User: I have two sequences, a bacterial target and a nanobody meant to bind it.
Target, a stress-response A/B barrel domain-containing protein: MKALLTLTATLLLMLTSAQAADAPYRHVVFFKFKDSASAEQVNGIETAFAELAKKIDTVKGFEWGTNVSPEGLDDGFTHCFFVTFADKAGLEAYLPHAAHQEFVGRLKPLLDKVCVLDYVAR
Starting nanobody: QVKLEESGGGLVQAGGSLRLSCAASGSISDFYDRGWFRQAPGKEREFVADIKMEDGSTYYADSVKGRFTIYRDNYKNTVYLQMNSLKPEDTAVYYCNALDKNDLRLYWGQGTQVTVSS

Backbone model:
């Protein structure tokens, strides 16, 4: 009886945890830098974005990479930054954050173009 | 494709005011955001103000909050920067920018000089 009750409570706790978990909110950012942007300047932005992700508490995940797509369907974008929040409120706190505003101010003079996709994970 | 042209720069005494204008032209001029940056001699270009075209929300650098106001006239396809209580530290070339919806590119004006004398 005690072992059966423990197993039932553990299973119920796992089910309630799964039911209570929000689907992640993804903020996916693509950059192409100006031809005039040096490798040092681009690396500075890569580093600054990673540091920004550490400064803002609502950021739950951060990953980035440079484009290696072979199909020629990338419209010249060179970088992808993949930011995860627990929910939309996390993004809404991130966007006006002073650290984010400072980062954007450093970023924009080096950018040729930018594309952003936001979605709820399915 | 998109051309941005700043105007309204000049010489002003400390404590004075100026209004900068940024007119956009081109066959398709539809933007996500528009903003202002500035560059003082020997310094990097720095953010001043931004306006989101969808909802009109604004952002300011701490150094200009309460003194500068960004606003738009969508009929004229123009963005303004009202600069009040000017300080010598505001002396710079002011550049407007815009993020175009159609090609996702950032466009810049050629700059307008603002000089604030003590």
């Amino acid at each position: 009886m005690k072992a059966l009750l423990t197993l039932t409570a553990t299973l119920l706790l796992m089910l309630t945890s799964a039911q209570a978990a929000d689907a992640p909110y993804r903020h996916v950012v693509f950059f192409k830098f100006k031809d005039s942007a040096s490798a040092e300047q681009v690396n500075g932005i890569e580093t600054a974005f990673a540091e920004l992700a550490k400064k803002i508490d609502t950021v739950k995940g951060f990953e980035w990479g440079t484009n290696v797509s072979p199909e020629g369907l990338d419209d010249g974008f060179t970088h992808c930054f993949f930011v995860t929040f627990a929910d939309k409120a996390g993004l809404e706190a991130y966007l006006p954050h002073a650290a984010h505003q400072e980062f954007v101010g450093r970023l924009k003079p080096l950018l040729d173009k930018v594309c952003v996709l936001d979605y709820v994970a399915r | 494709q998109v051309k941005l042209e700043e105007s309204g720069g000049g010489l002003v005494q400390a404590g004075g005011s100026l209004r900068l204008s940024c007119a956009a032209s081109g066959s398709i001029s539809d933007f996500y955001d528009r903003g202002w940056f500035r560059q003082a001699p020997g310094k990097e270009r720095e953010f001043v103000a931004d306006i989101k075209m969808e909802d009109g929300s604004t952002y300011y650098a701490d150094s200009v909050k309460g003194r500068f106001t960004i606003y738009r006239d969508n009929y004229k396809n123009t963005v303004y920067l009202q600069m009040n209580s000017l300080k010598p530290e505001d002396t710079a070339v002011y550049y407007c920018n815009a993020l175009d919806k159609n090609d996702l590119r950032l466009y810049w004006g050629q700059g307008t000089q603002v000089t604030v004398s003590s």
Where do they meet?

Expert: Mostly around target K108 on a helix and D112, K113 and V114 on a strand. Numbering here is sequential along each chain, not an antibody scheme. These poses and binding verdicts all come from computation; nothing has been measured. In the modelled complex, binder D33 (CDR1) and D50 (CDR2) form salt bridges with K108. CDR2's Y59 lies against P96 and Q101. In CDR3, L99 touches V114, L104 shares a backbone hydrogen bond with V114 and covers C115, R105 pairs with D112 but sits near the like-charged K32 and K113, and L106 packs against K108 and L111 while its backbone bonds to D112's. Framework residues F37, R45, F47 and W108 cover G105, K108 and P109. Each trial modifies the best design so far, the parent.

User: Take D50F + Y59F + R105I + L106G first. Does that leave predicted binding intact?

Expert: No, it is predicted to impair binding badly, so the parent stays. The model no longer places the binder with confidence, so there are no new contacts to read. D50F and R105I remove the charges that paired with K108 and D112, and L106G removes a greasy side chain; those losses probably matter, but they can't be separated.

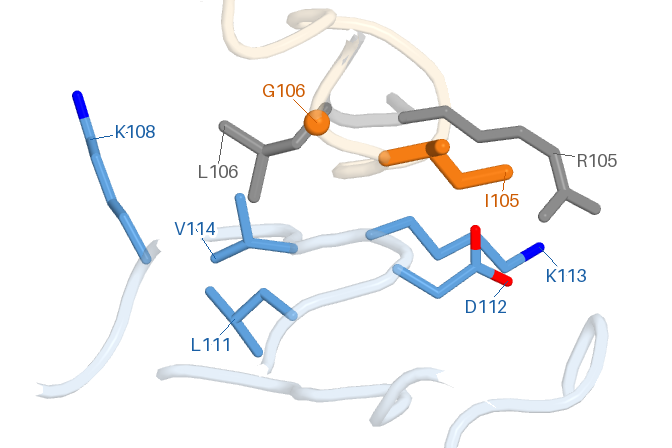
R105I and L106G, with the old side chains gray, the new ones orange and target residues K108, L111, D112, K113 and V114 blue. Dashes in these pictures mark polar contacts in a single prediction; a bond that most other predictions lack is treated as absent in the text.

User: Is the D33Y + N97H + L104S variant worth synthesizing if my goal is tighter predicted binding?

Expert: No, its predicted binding is weaker, and the parent is kept. Y33 loses the salt bridge to K108, while H97, in CDR3, now rests on that lysine where N97 made only slight contact. S104 keeps the backbone bond to V114 but gives up C115. The lost charge pair is a likely contributor, since tyrosine carries no negative charge.

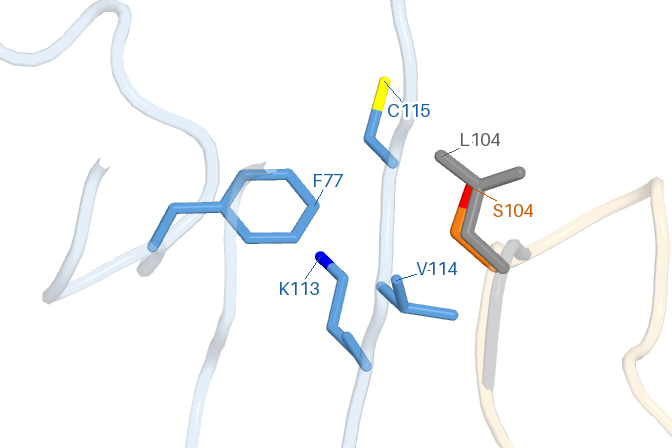
L104S beside target residues F77, K113, V114 and C115.

User: Can you tell me, please, whether predicted binding to the target gets worse or better with L99I + D103E + L104I?

Expert: Much worse, most likely; the parent is unchanged. These are mild CDR3 swaps: L99 touched V114, L104 covered C115, and D103 only grazed K113. Yet the prediction gives no dependable pose. The parent's contacts don't explain so large a drop, though the altered shape of the two greasy side chains may fit less well.

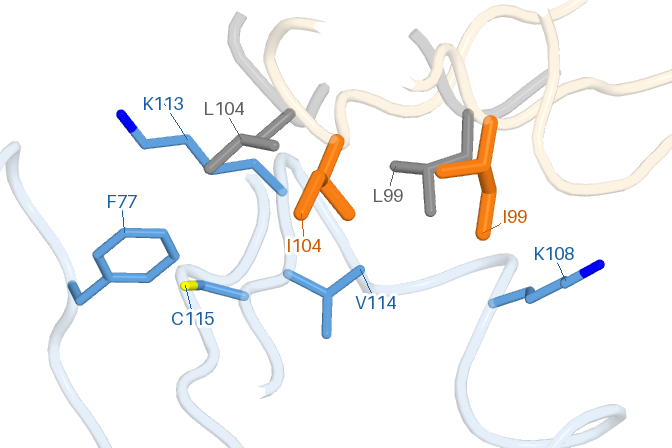
L99I and L104I near target residues F77, K108, K113, V114 and C115.

User: What's the verdict on Y59N + L99F + L104W?

Expert: Unfavourable, with much weaker binding predicted. The parent stands. Y59 lay against P96 and Q101, L99 against V114 and L104 against C115; none of these contacts can be confirmed in the variant. The small, polar N59 offers less surface to P96, and W104 is far bulkier than leucine, so either could plausibly contribute.

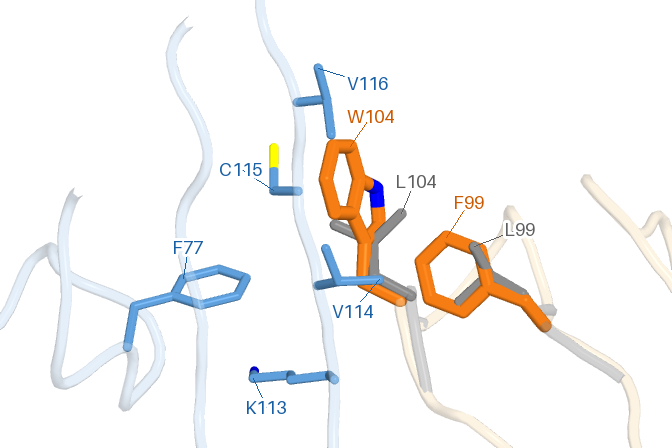
L99F and L104W, laid onto the parent's pose, near target residues F77, K113, V114, C115 and V116.

User: With D50V + L104W + R105Y, is predicted binding to the target tightened or loosened?

Expert: Loosened, and by a lot, in the model's view. The parent carries on. V50 can't form D50's salt bridge with K108, and Y105 can't replace R105's with D112. Losing those two charge pairs probably hurts, though bulky W104 arrives at the same time. No reliable interface is predicted.

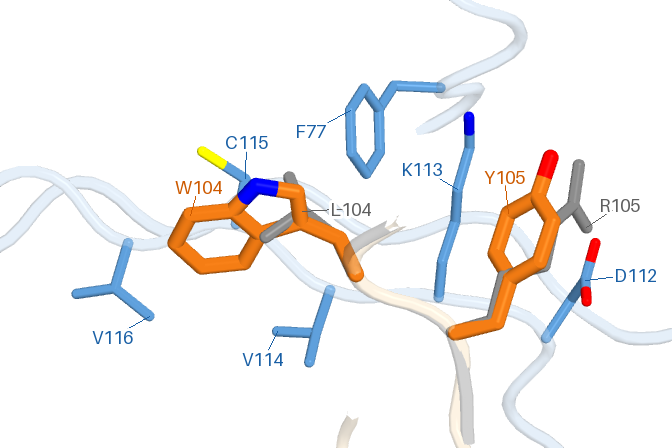
L104W and R105Y, laid onto the parent's pose, near target residues F77, D112, K113, V114, C115 and V116.

User: Does Y59I + D103N + L104F + R105K leave predicted binding intact?

Expert: No, weaker binding is predicted, though this is not among the severest drops. The parent remains. K105 preserves the salt bridge with D112, as its positive charge allows, and F104 keeps the V114 backbone bond while reaching F77 as well as C115. I59, however, touches only Q101, and N103 still just grazes K113. The lost P96 contact may be part of the cost.

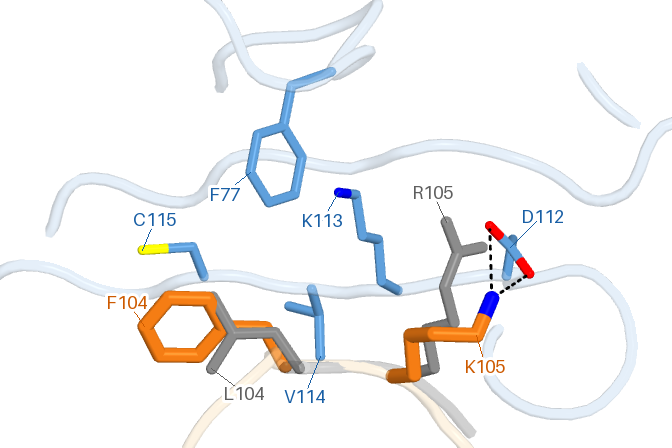
L104F and R105K near target residues F77, D112, K113, V114 and C115.

User: Is D50G + N97S + D103N worth synthesizing if I want tighter predicted binding?

Expert: No, the prediction is for far weaker binding, so the parent holds its place. D50 was the one strong contact among the three; N97 and D103 made only marginal ones, with K108 and K113. Glycine has no side chain to pair with K108, which is the likeliest reason that the modelled pose becomes unreliable.

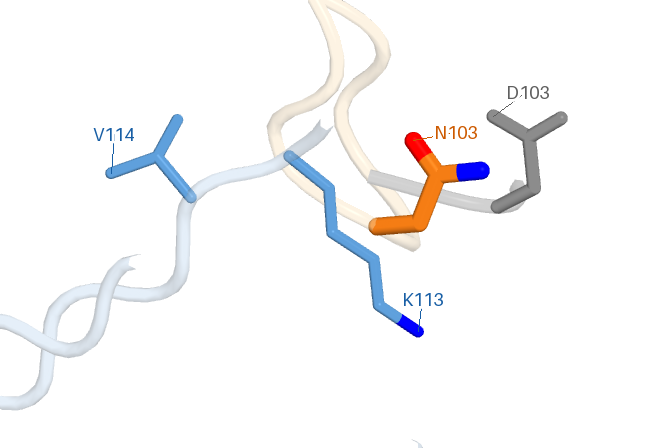
D103N, laid onto the parent's pose, near target residues K113 and V114.

User: Can you tell me whether predicted binding gets worse or better with Y59H + L104I + R105K + L106I?

Expert: Worse by a wide margin, most likely. The parent is retained. I106 keeps all of L106's contacts, and I104 keeps the V114 backbone bond while shifting from C115 to F77 and K113. But H59 loses P96, K105 loses its salt bridge with D112, and unmodified D50 loses its own with K108. N97 gains a hydrogen bond to K108, which seems not to compensate for the missing charge pairs.

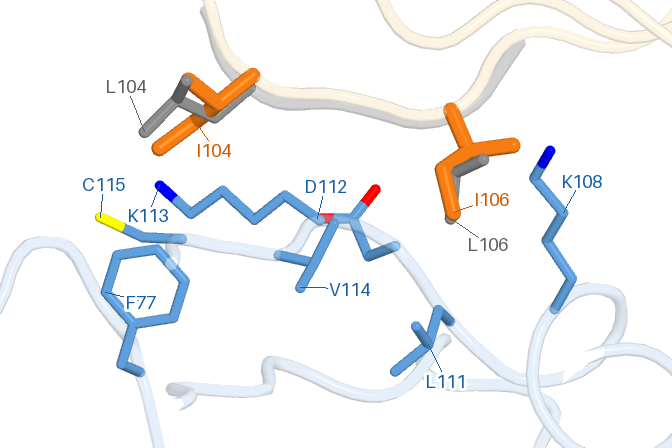
L104I and L106I near target residues F77, K108, L111, D112, K113, V114 and C115.

User: What's the verdict on D103A + L104I + L106Y?

Expert: Unfavourable, with a large predicted loss of binding; the parent stays put. L106 had packed against K108 and L111, L104 against C115. The larger, more polar Y106 may suit that greasy spot less well, but I104 changes too, and the variant has no trustworthy pose to show which matters.

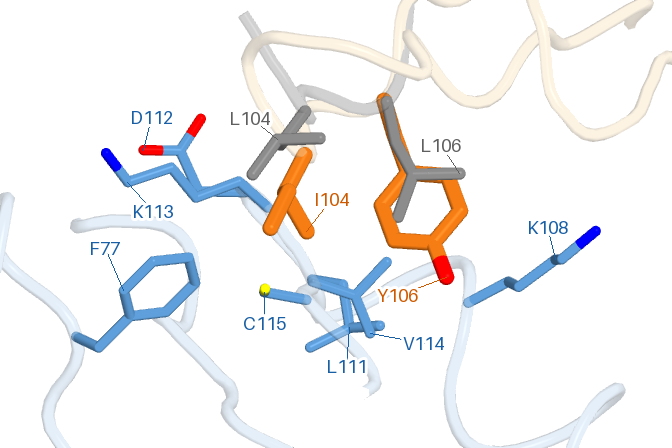
L104I and L106Y, laid onto the parent's pose, near target residues F77, K108, L111, D112, K113, V114 and C115.

User: With I28L + S57A + L104G, is predicted binding tightened or loosened?

Expert: Tightened, and strongly, by prediction. This variant becomes the new parent. L28 (CDR1) and A57 (CDR2) touch nothing on the target, as before. G104 drops the packing on C115 but keeps its backbone bond to V114, and R105 is no longer close to like-charged K32. Relief of that repulsion may help, though the three substitutions came together.

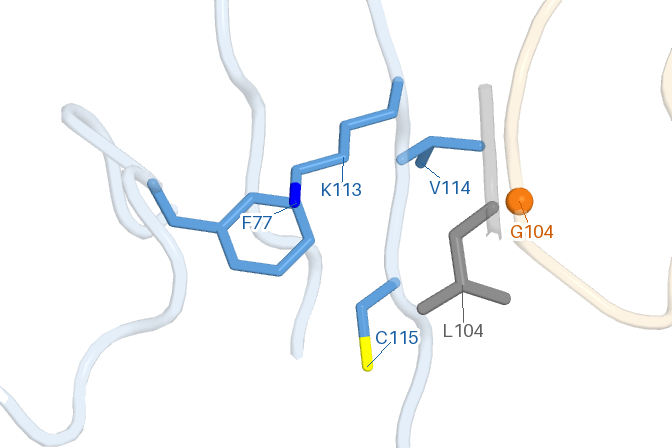
L104G near target residues F77, K113, V114 and C115.

User: From that new parent, does D50Q + N97R + R105D leave predicted binding intact?

Expert: No, it is expected to be severely impaired, so the parent is kept. Q50 has no charge for K108, R97 brings a positive charge towards that same lysine, and D105 puts a negative charge beside D112. Electrostatics probably turn against the binder here, and the interface can't be modelled with confidence.

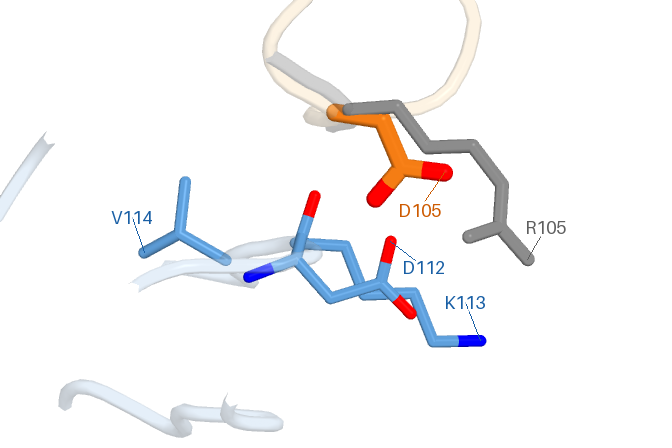
R105D, laid onto the parent's pose, near target residues D112, K113 and V114.

User: Is D50Q + N97K + G104D worth synthesizing for tighter predicted binding?

Expert: No, much weaker binding is predicted. The parent is unaltered. Q50 again lacks the charge that held K108, and K97 adds a like charge near it. G104 had contributed only its backbone bond to V114, and D104's effect can't be isolated. No firm pose emerges; the weakened attraction to K108 is a reasonable suspect.

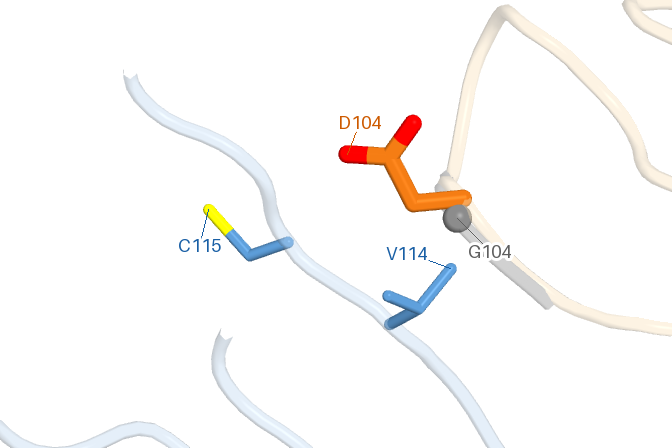
G104D, laid onto the parent's pose, near target residues V114 and C115.

User: Can you tell me whether predicted binding gets worse or better with Y59W + G104L + R105N?

Expert: Far worse, most likely, and the parent remains in place. L104 recovers the packing on C115 and keeps the V114 backbone bond. W59 still touches Q101 but not P96, and N105 merely grazes D112 and K113. Asparagine is uncharged, so the lost salt bridge probably outweighs the regained greasy contact.

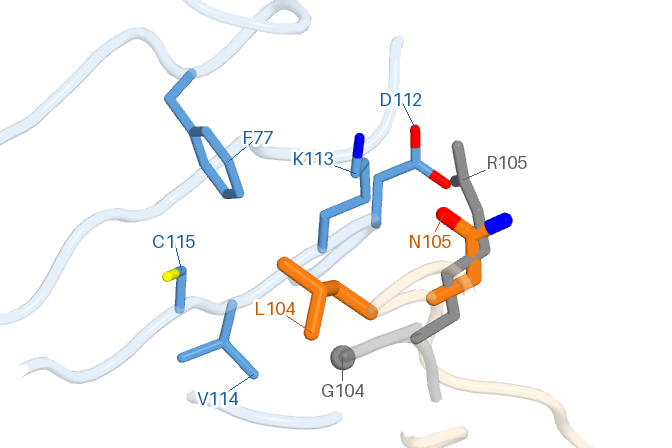
G104L and R105N near target residues F77, D112, K113, V114 and C115.

User: What's the verdict on D50Q + Y59M + R105E?

Expert: Unfavourable: binding is predicted to weaken greatly, and the parent stays. The binder settles in a different pose. Q50 now lies against P96, M59 against E92, L95 and P96, and E105 has no lasting contact. With the charge pairs of D50 and R105 removed, and a negative E105 unsuited to D112, the original placement is probably no longer favored.

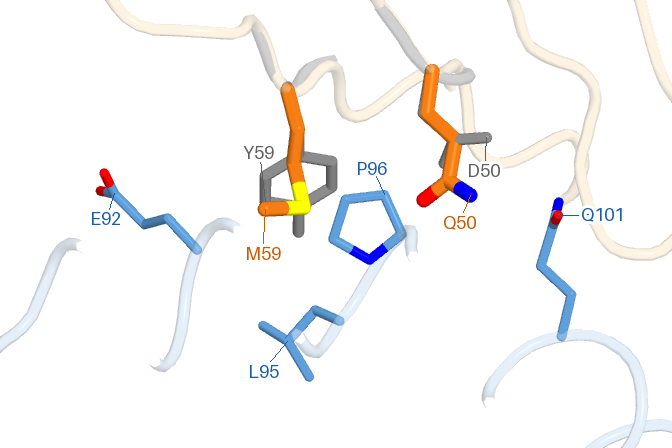
D50Q and Y59M in the variant's pose, near target residues E92, L95, P96 and Q101.

User: With D33Q + Y59L + L99F, is predicted binding tightened or loosened?

Expert: Loosened considerably, the model suggests. The parent is not replaced. Q33 swaps a salt bridge with K108 for a hydrogen bond, L59 loses P96, and F99 still packs against V114. Elsewhere, D50 loses its salt bridge, F37 leaves P109, F47 leaves G105, and R105 sits near K32 again. Weaker charge pairing with K108 is a plausible cause.

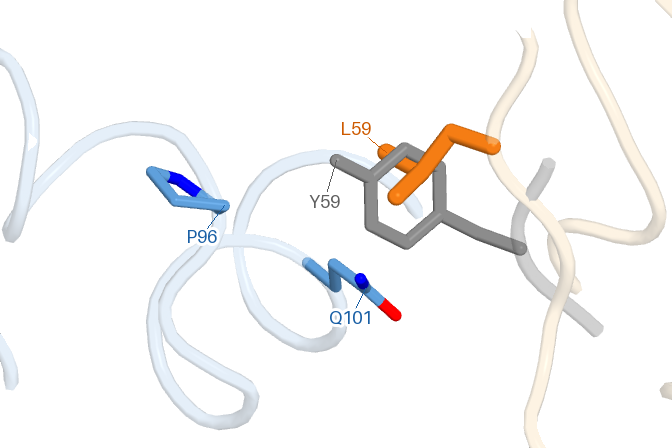
Y59L near target residues P96 and Q101.

User: Does Y59F + R105L + L106Y leave predicted binding intact?

Expert: No, a heavy loss is predicted, and the parent continues. F59 differs from tyrosine only by a missing hydroxyl, whereas L105 can't pair with D112 and Y106 replaces a compact greasy side chain. The lost charge is a likely factor, but with the binder's placement uncertain the shares can't be divided.

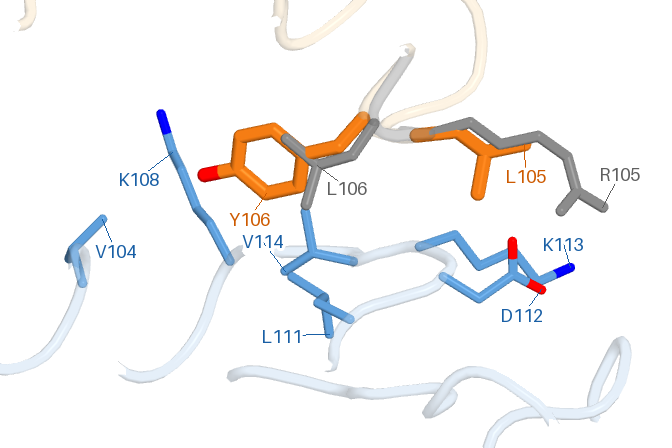
R105L and L106Y, laid onto the parent's pose, near target residues V104, K108, L111, D112, K113 and V114.

User: Is D30S + R34V + E54S + D55T worth synthesizing for tighter predicted binding?

Expert: Yes, it is likely worth it: binding is predicted to improve, and this becomes the new parent. All four positions, two in CDR1 and two in CDR2, lack steady target contact before and after, and the listed interface is unchanged. The contacts therefore don't explain the gain.

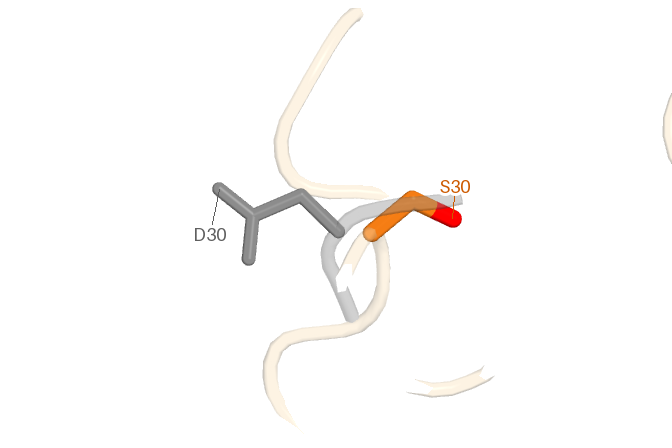
D30S, with no target residue close enough to be drawn.

User: Can you tell me whether predicted binding gets worse or better with Y59A + L99K + R105Q + L106F?

Expert: Much worse, most likely; the parent is kept. A59 is too small to replace tyrosine's cover over P96 and Q101, K99 puts a charge where L99 met V114, and Q105 can't form a salt bridge with D112. F106 stays greasy but is larger. Several losses probably combine, and the predicted pose is not dependable.

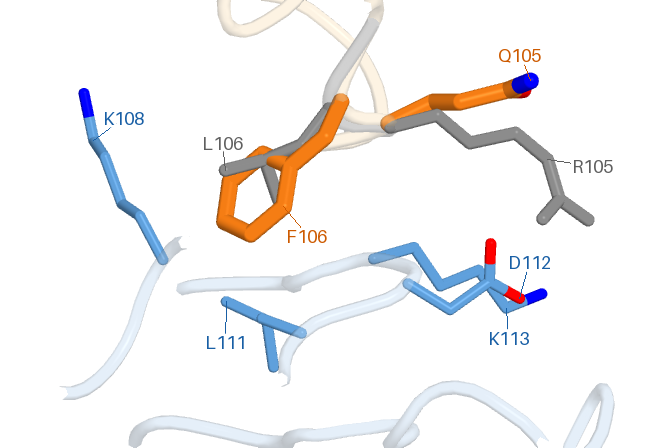
R105Q and L106F, laid onto the parent's pose, near target residues K108, L111, D112 and K113.

User: What's the verdict on S30R + V34M + M53I + N102S?

Expert: Neutral: predicted binding is about the same, so the parent isn't replaced. None of the four residues has steady target contact, before or after. N97 gains a hydrogen bond to K108, but that apparently adds little while D33 and D50 already pair with this lysine.

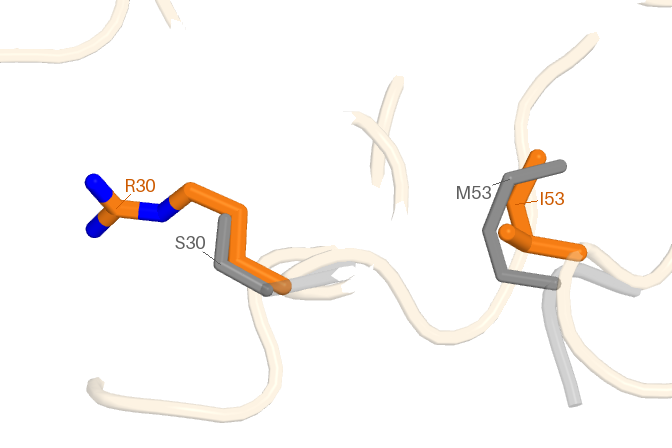
S30R and M53I, with no target residue close enough to be drawn.

User: So which design finishes best, and what does this target want from a binder?

Expert: The best is the parent with I28L + S57A + L104G and then D30S + R34V + E54S + D55T, predicted to bind far better than the start.
Final nanobody: QVKLEESGGGLVQAGGSLRLSCAASGSLSSFYDVGWFRQAPGKEREFVADIKMSTGATYYADSVKGRFTIYRDNYKNTVYLQMNSLKPEDTAVYYCNALDKNDGRLYWGQGTQVTVSS

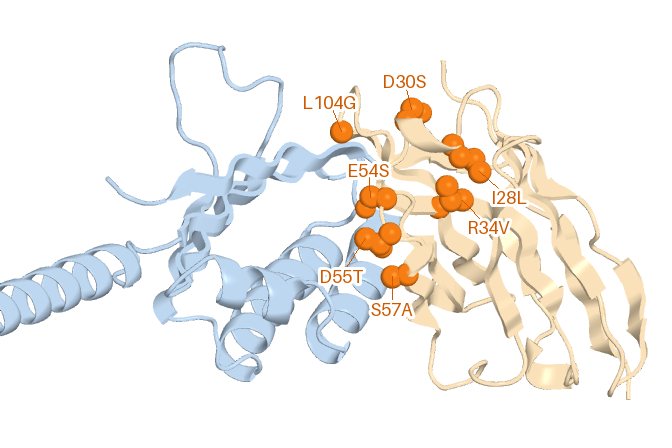
The whole final complex, with the target pale blue, the binder pale orange and the changed side chains as orange spheres.

The predictions favor acidic side chains at 33 and 50, facing K108: every variant without one of them is predicted to do worse, though always alongside other substitutions. Position 105 favors a positive charge for D112. Arginine is the safest choice; lysine keeps the salt bridge in one variant and loses it in another, and neutral or acidic replacements all accompany large predicted losses. At 59, keep tyrosine against P96 and Q101, since no replacement, even phenylalanine, appears in a variant predicted to improve. Leucine is likewise the favored choice at 99, against V114, and at 106, against K108 and L111.

Position 104 mainly needs its backbone bond to V114. Glycine sits in the strongly improved variant, while larger or polar side chains appear only in ones predicted to be weaker, but none was tested alone. Avoid adding positive charge at 97, near K108. Positions away from the interface can still shift the prediction, for reasons the contacts don't reveal.